Nanobody variants against a head-to-tail stopper

The target is the head-to-tail stopper from Brevibacillus: MPLVPMNNKITVYPALLDDEGNPKTDEWDRPVYGGPFSLRCRIQEKTKLVRAQTNQGGVHGVTSQEVVSSAQVLCDRLAPIGDQDRIEFTDELGRVHQYSPLAIEIKRNIGGKPILTEVAL

The starting binder is a nanobody, numbered sequentially along its chain: EVQLVESGGGLVQPGRSLTLSCAASGFTVYRSNMGWYRQAPGKQRELVAAINAYGTDYADSVKGRFTISRDNAKNSIYLQMNSLRPEDTALYYCARVLQLGSLNNAVWGQGTQVTVSS

This is the structural model for those sequences.
Amino acid sequence: MPLVPMNNKITVYPALLDDEGNPKTDEWDRPVYGGPFSLRCRIQEKTKLVRAQTNQGGVHGVTSQEVVSSAQVLCDRLAPIGDQDRIEFTDELGRVHQYSPLAIEIKRNIGGKPILTEVAL
Amino acid sequence: EVQLVESGGGLVQPGRSLTLSCAASGFTVYRSNMGWYRQAPGKQRELVAAINAYGTDYADSVKGRFTISRDNAKNSIYLQMNSLRPEDTALYYCARVLQLGSLNNAVWGQGTQVTVSS
């Protein structure tokens, strides 16, 4: 049973990854995704700074930097969302919003048990 | 084709250990929510342990005694069960699930029986 009401739904397009964990790309260097799936969640519209991995360290490195997240997706316990995935949300007006996760964090209770996966958008 | 094949169940004495294995095919376990569930006679199926790329989760009744792990090269997950008790007796299932609290769209293995008895 989820800790908070899960009244929203997102569609996740999972990134297909190569053996080294990098996104597979097509012949135009665009990411390739697997079959989409839907997850129940709560979308929280809250501005926060999150530490996100970026490729601004050049061709040989991945760095992290703080970026502004204006919304977070909260999923119960563990969620099968990767940081290279594409997330879509259709709002109440029928508009489709597309996101790449900025950060993924597991929120835990005092005993260390995962209660939520938070995906910063 | 997506398949999960469990092994390692058996009859053991209380206090002993047992390791369950689950070999997956047709998808990559690393990118999935994988879990061990169990169902004792007369009870509902319950989550025992889960793993994905970001972490693990355990039922309170097994925390500290059971350890879930993953071998990406073998595309397999494992459940190391230590300090087994009679109440751990159940049919254990490997599963790929989208959300741990929901059995919708889950892929299940056949189950492997664990019996803890003198």

All structures and changes in binding here are computed predictions, not laboratory measurements.

1. Is the binder's Ile51Phe variant likely to gain or lose affinity for the target? Prediction: likely to lose a great deal. Ile51, in CDR2, only grazes target Leu78, and with phenylalanine there the binder has no reliable pose. So slight a contact does not explain the loss, though the ring may disturb the loop. The starting design remains the current lead.

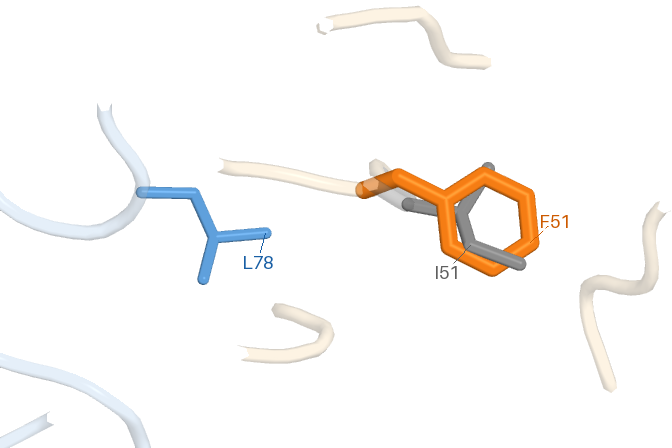
Ile51Phe on the earlier pose near target Leu78, with the old side chain gray, the new one orange and target residues blue. Here and below, any dashes link polar atoms that lie close in one sampled model; the text goes by what most predictions agree on, which may be fewer bonds.

2. True or false: would Asn33Glu with Leu98Trp boost the binder's affinity? Prediction: false; affinity drops sharply. In the current lead, Asn33 in CDR1 hydrogen-bonds to the backbone of target Leu78 and rests on Pro80, while Leu98 in CDR3 lies against target Phe37. The variant cannot be placed with confidence, and neither mutation can be blamed alone.

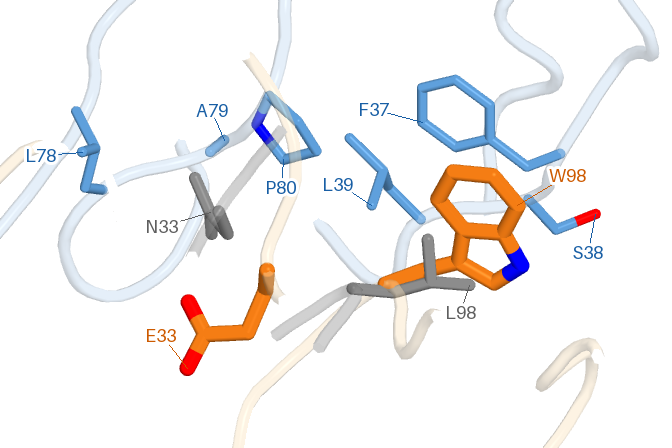
Asn33Glu and Leu98Trp with target Phe37, Leu78 and Pro80.

3. Can you tell me whether Asn52Phe with Asn105Ser weakens or strengthens the binder's grip? Prediction: it weakens it greatly. Asn52, in CDR2, leans on target Leu78 and hydrogen-bonds to the backbone of target Ala79; Asn105, in CDR3, has no lasting contact. No dependable pose emerges. Position 52 is the likelier cause, but this round does not separate the two.

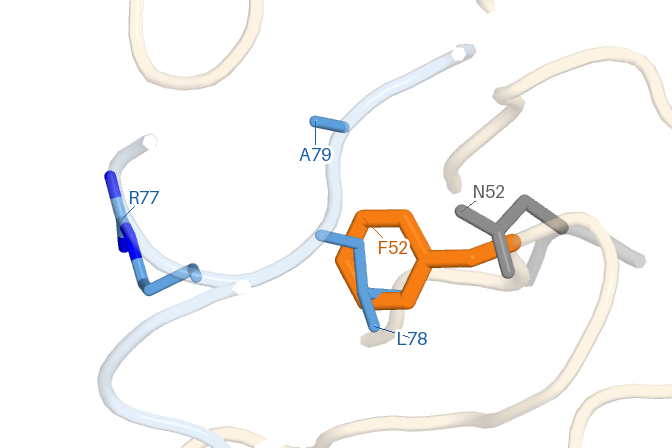
Asn52Phe on the earlier pose, with target Arg77, Leu78 and Ala79.

4. Does Asn33Tyr disrupt the binder's association with the target? Prediction: yes, severely. The small amide that bonds to the backbone of target Leu78 becomes a bulky ring, and the binder's placement turns uncertain. The space beside target Leu78 and Pro80 may be too tight for tyrosine.

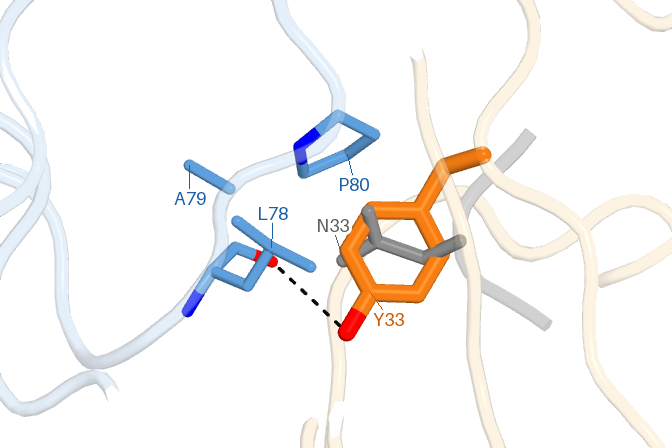
Asn33Tyr with target Leu78, Ala79 and Pro80.

5. Is a binder carrying Asn52Val and Gly101Gln likely to gain or lose affinity? Prediction: likely to lose heavily. Valine has no side-chain group to bond with the backbone of target Ala79, and glutamine replaces a flexible CDR3 glycine that just brushes target Arg77. Either could matter, and there is no trustworthy pose to inspect.

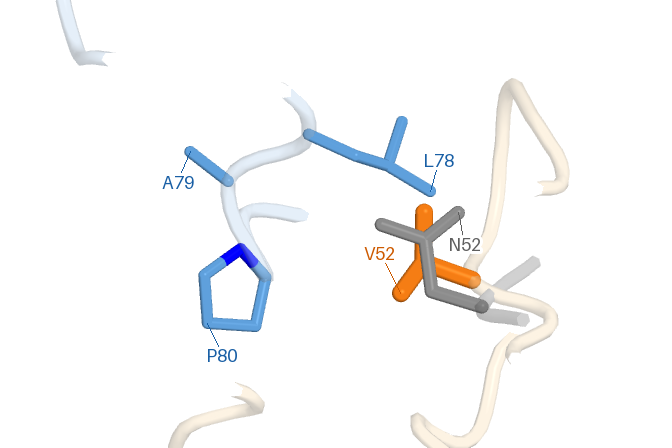
Asn52Val with target Leu78, Ala79 and Pro80.

6. True or false: would Asn52Gln raise the binder's affinity? Prediction: false; affinity falls a long way. Glutamine keeps the amide and adds just one carbon, yet no convincing complex results. This suggests that the bond to the backbone of target Ala79 depends on reach as well as chemistry.

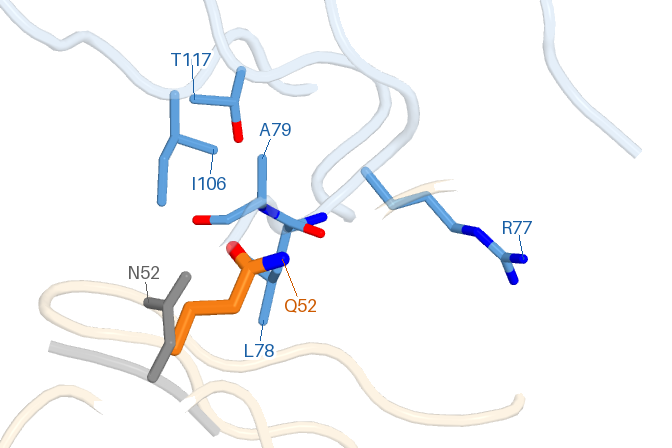
Asn52Gln on the earlier pose, with target Leu78, Ala79 and Ile106.

7. Would you say Gln99Ile weakens or strengthens the binder's grip? Prediction: it weakens it drastically. Gln99, in CDR3, lies along target Leu39 and Arg40 and hydrogen-bonds to the latter's backbone. Isoleucine leaves the pose in doubt, perhaps because a branched, nonpolar side chain cannot stand in for a long, polar one.

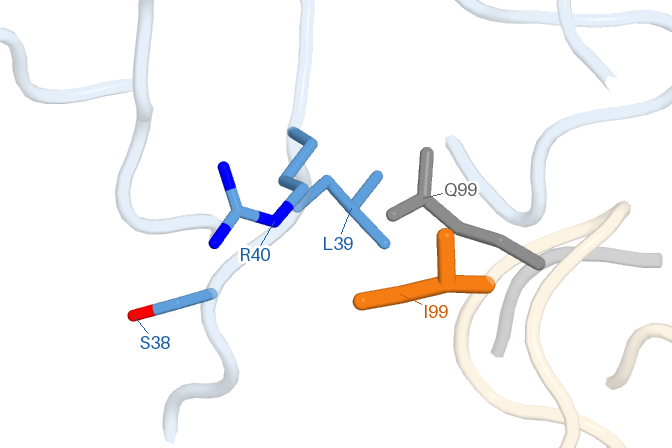
Gln99Ile on the earlier pose, with target Ser38, Leu39 and Arg40.

8. Does Asn33Leu disrupt the binder's association? Prediction: no, association is promoted. Leucine gives up the backbone hydrogen bond but nestles against target Leu78 and Pro80, while binder Leu100 loses touch with target Leu78. A medium-sized hydrophobic side chain seems to suit this nonpolar patch. This variant becomes the current lead.

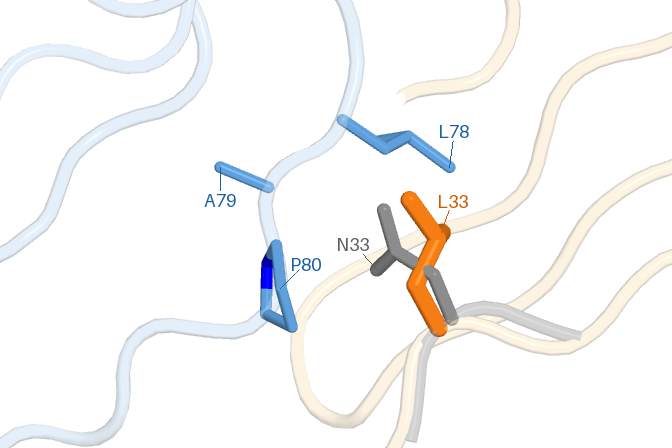
Asn33Leu with target Leu78, Ala79 and Pro80.

9. Should we expect the binder to gain or lose affinity with Thr56Asp and Leu100Asp? Prediction: a large loss. In CDR2, position 56 goes from glancing contacts to a hydrogen bond between its backbone and target Arg108, and binder Arg31 gains a salt bridge to target Asp83. In CDR3, however, Asp100 loses the contact leucine makes with target Arg77. The new bonds apparently cannot offset that loss or the added charges.

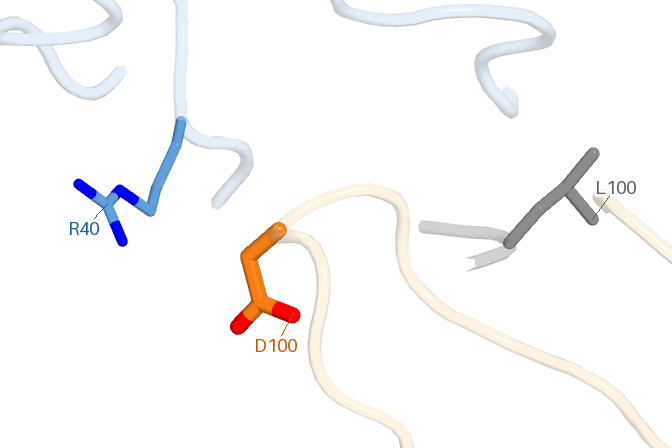
Leu100Asp with target Arg40, the old binder overlaid on the new pose.

10. True or false: would Val29Ile with Asn52Tyr boost the binder's affinity? Prediction: false; affinity goes down steeply. Val29, in CDR1, makes no stable target contact, whereas Asn52 holds target Leu78 and Ala79. The variant has no settled pose, and suspicion falls on the tyrosine, although this pair cannot prove it.

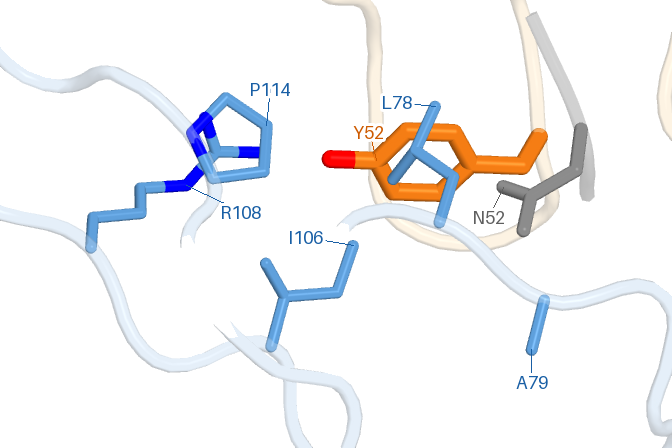
Asn52Tyr on the earlier pose, with target Leu78, Ala79 and Arg108.

11. Can you tell me whether Asn52Tyr alone loosens or tightens the binder's grip? Prediction: it loosens it greatly. Again the binder cannot be reliably placed, so this mutation does the damage even without Val29Ile. The ring probably cannot reproduce asparagine's close fit against target Leu78 and Ala79.

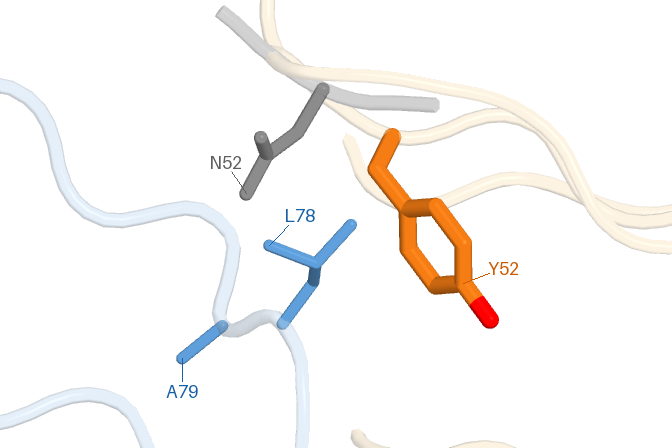
Asn52Tyr with target Leu78 and Ala79.

12. Does Leu33Trp disrupt the binder's association? Prediction: yes, badly. Leucine's fit against target Leu78 and Pro80 gives way to an uncertain pose. Together with the tyrosine in round 4, this suggests that the patch welcomes a hydrophobic side chain only up to a certain size.

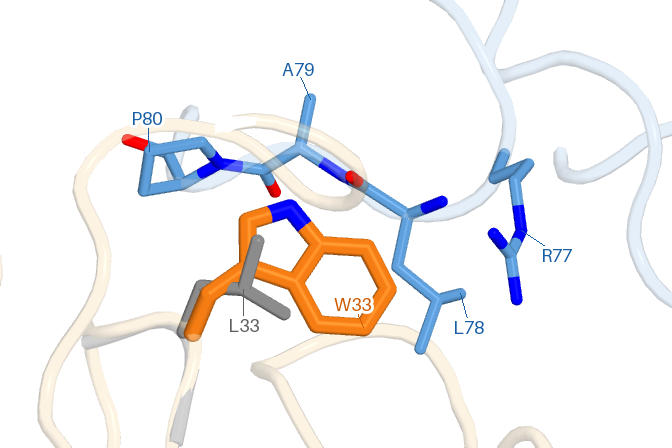
Leu33Trp on the earlier pose, with target Leu78, Ala79 and Pro80.

13. Is a binder with Ile51Thr and Leu100Val likely to gain or lose affinity? Prediction: likely neither; affinity probably holds. Thr51 still grazes target Leu78, and Val100 still rests on target Arg77. Elsewhere, binder Arg31 switches its salt bridge from target Asp85 to Asp83, and binder Tyr30 and Leu33 gain packing. Binder Asn52 loses contact with target Leu78, and binder Gln99 its bond to the backbone of target Arg40. These shifts may cancel, and neither mutation is kept.

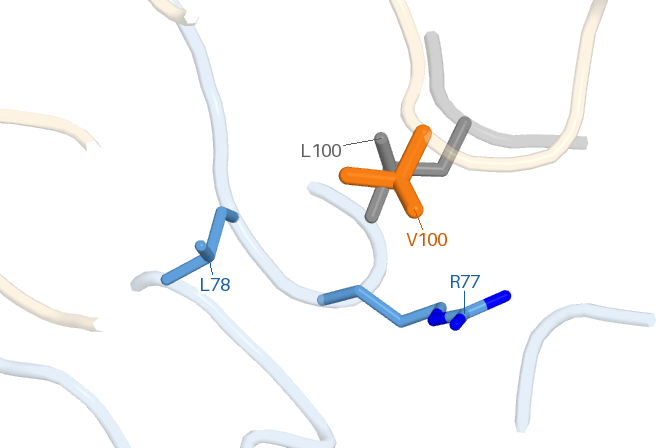
Leu100Val with target Arg77 and Leu78.

14. True or false: would Ala53Ile with Gly101Asp raise the binder's affinity? Prediction: true, affinity goes up. Position 53, in CDR2, has no lasting target contact before or after. Asp101 forms a new salt bridge with target Arg77, despite lying near the like charge of target Asp76. Binder Tyr54 also moves its hydrogen bond from the backbone of target Asp83 to that of Ile81. The salt bridge is a plausible cause, but neither mutation is tested alone. Both enter the current lead.

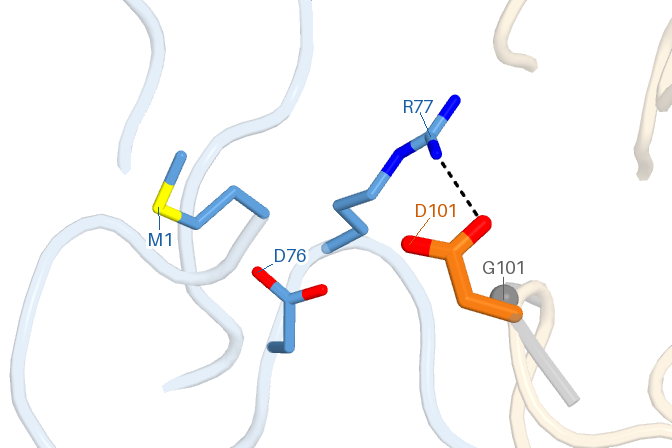
Gly101Asp with target Met1, Asp76 and Arg77.

15. Would you say Asn52Ile with Gly55Ile weakens or strengthens the binder's grip? Prediction: it weakens it. Both CDR2 isoleucines touch target Leu78, with Ile52 also reaching target Pro80 and Ile55 target Ile106. But the bond to target Ala79 disappears, and binder Tyr54 loses its hold on target Ile81, Ile104 and Ile106. The added hydrophobic contact seems not to repay what it displaces.

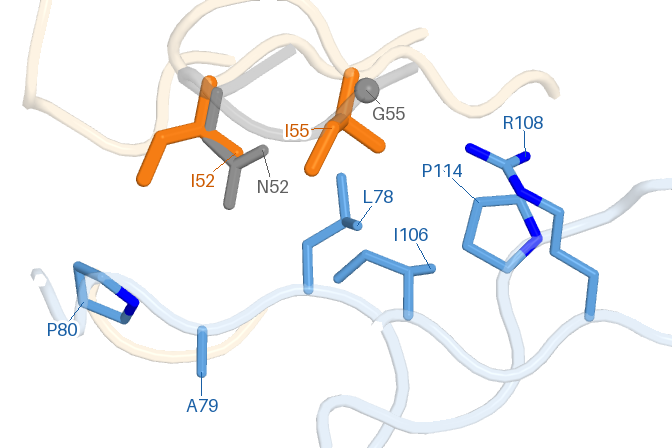
Asn52Ile and Gly55Ile with target Leu78, Ala79, Pro80 and Ile106.

16. Does Ser102Asp disrupt the binder's association? Prediction: no, association is promoted. Ser102, in CDR3, has no stable contact, and aspartate only skims target Arg40. Nearby, binder Gln99 gains a hydrogen bond and packing with that arginine. The backbone of binder Tyr54 bonds to target Arg108, while binder Asp57 loses a salt bridge to target Arg77. The benefit may come from these adjustments or from placing negative charge near target Arg40. The mutation is kept.

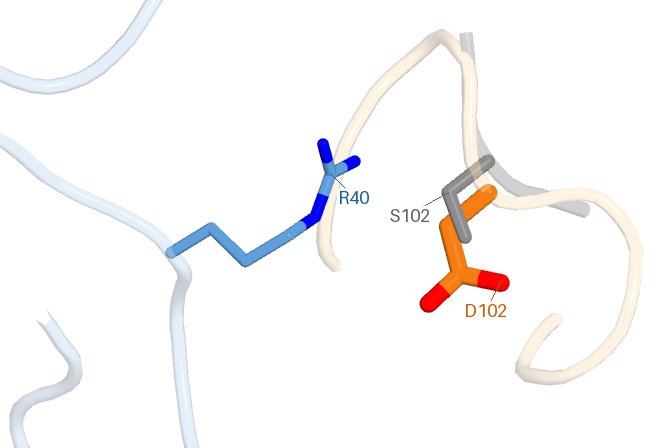
Ser102Asp with target Arg40.

The best design carries Asn33Leu, Ala53Ile, Gly101Asp and Ser102Asp. Its interface is modelled with confidence, and it is predicted to bind far better than the starting design: EVQLVESGGGLVQPGRSLTLSCAASGFTVYRSLMGWYRQAPGKQRELVAAINIYGTDYADSVKGRFTISRDNAKNSIYLQMNSLRPEDTALYYCARVLQLDDLNNAVWGQGTQVTVSS

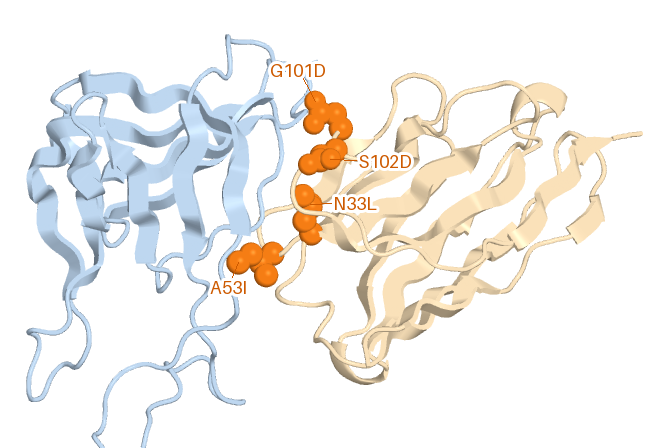
The final complex, with the target pale blue, the binder pale orange and side chains that differ from the start as orange spheres.

What, then, does this target want? At its Leu78, Ala79 and Pro80 loop, the predictions favor a medium-sized hydrophobic residue, leucine, at binder position 33 and asparagine at 52. Every variant replacing that asparagine fares worse, though only glutamine and tyrosine are tested alone. Further along CDR2, Tyr54 covers target Ile104 and Ile106, and binder Asp57 and Tyr58 hold target Lys113; these binder positions are never varied.

In CDR3, the predictions favor keeping Leu98 against target Phe37, polar Gln99 against target Leu39 and Arg40, and an aliphatic side chain at 100 against target Arg77. They also favor acidic residues at binder positions 101 and 102, near target Arg40, which is Asp101's salt-bridge partner in the final model. The evidence for Asp101 is shared with binder Ile53.

The predictions argue against large aromatic rings at binder positions 33, 51 and 52, and against trading the polar side chains at 52 and 99 for hydrophobic ones.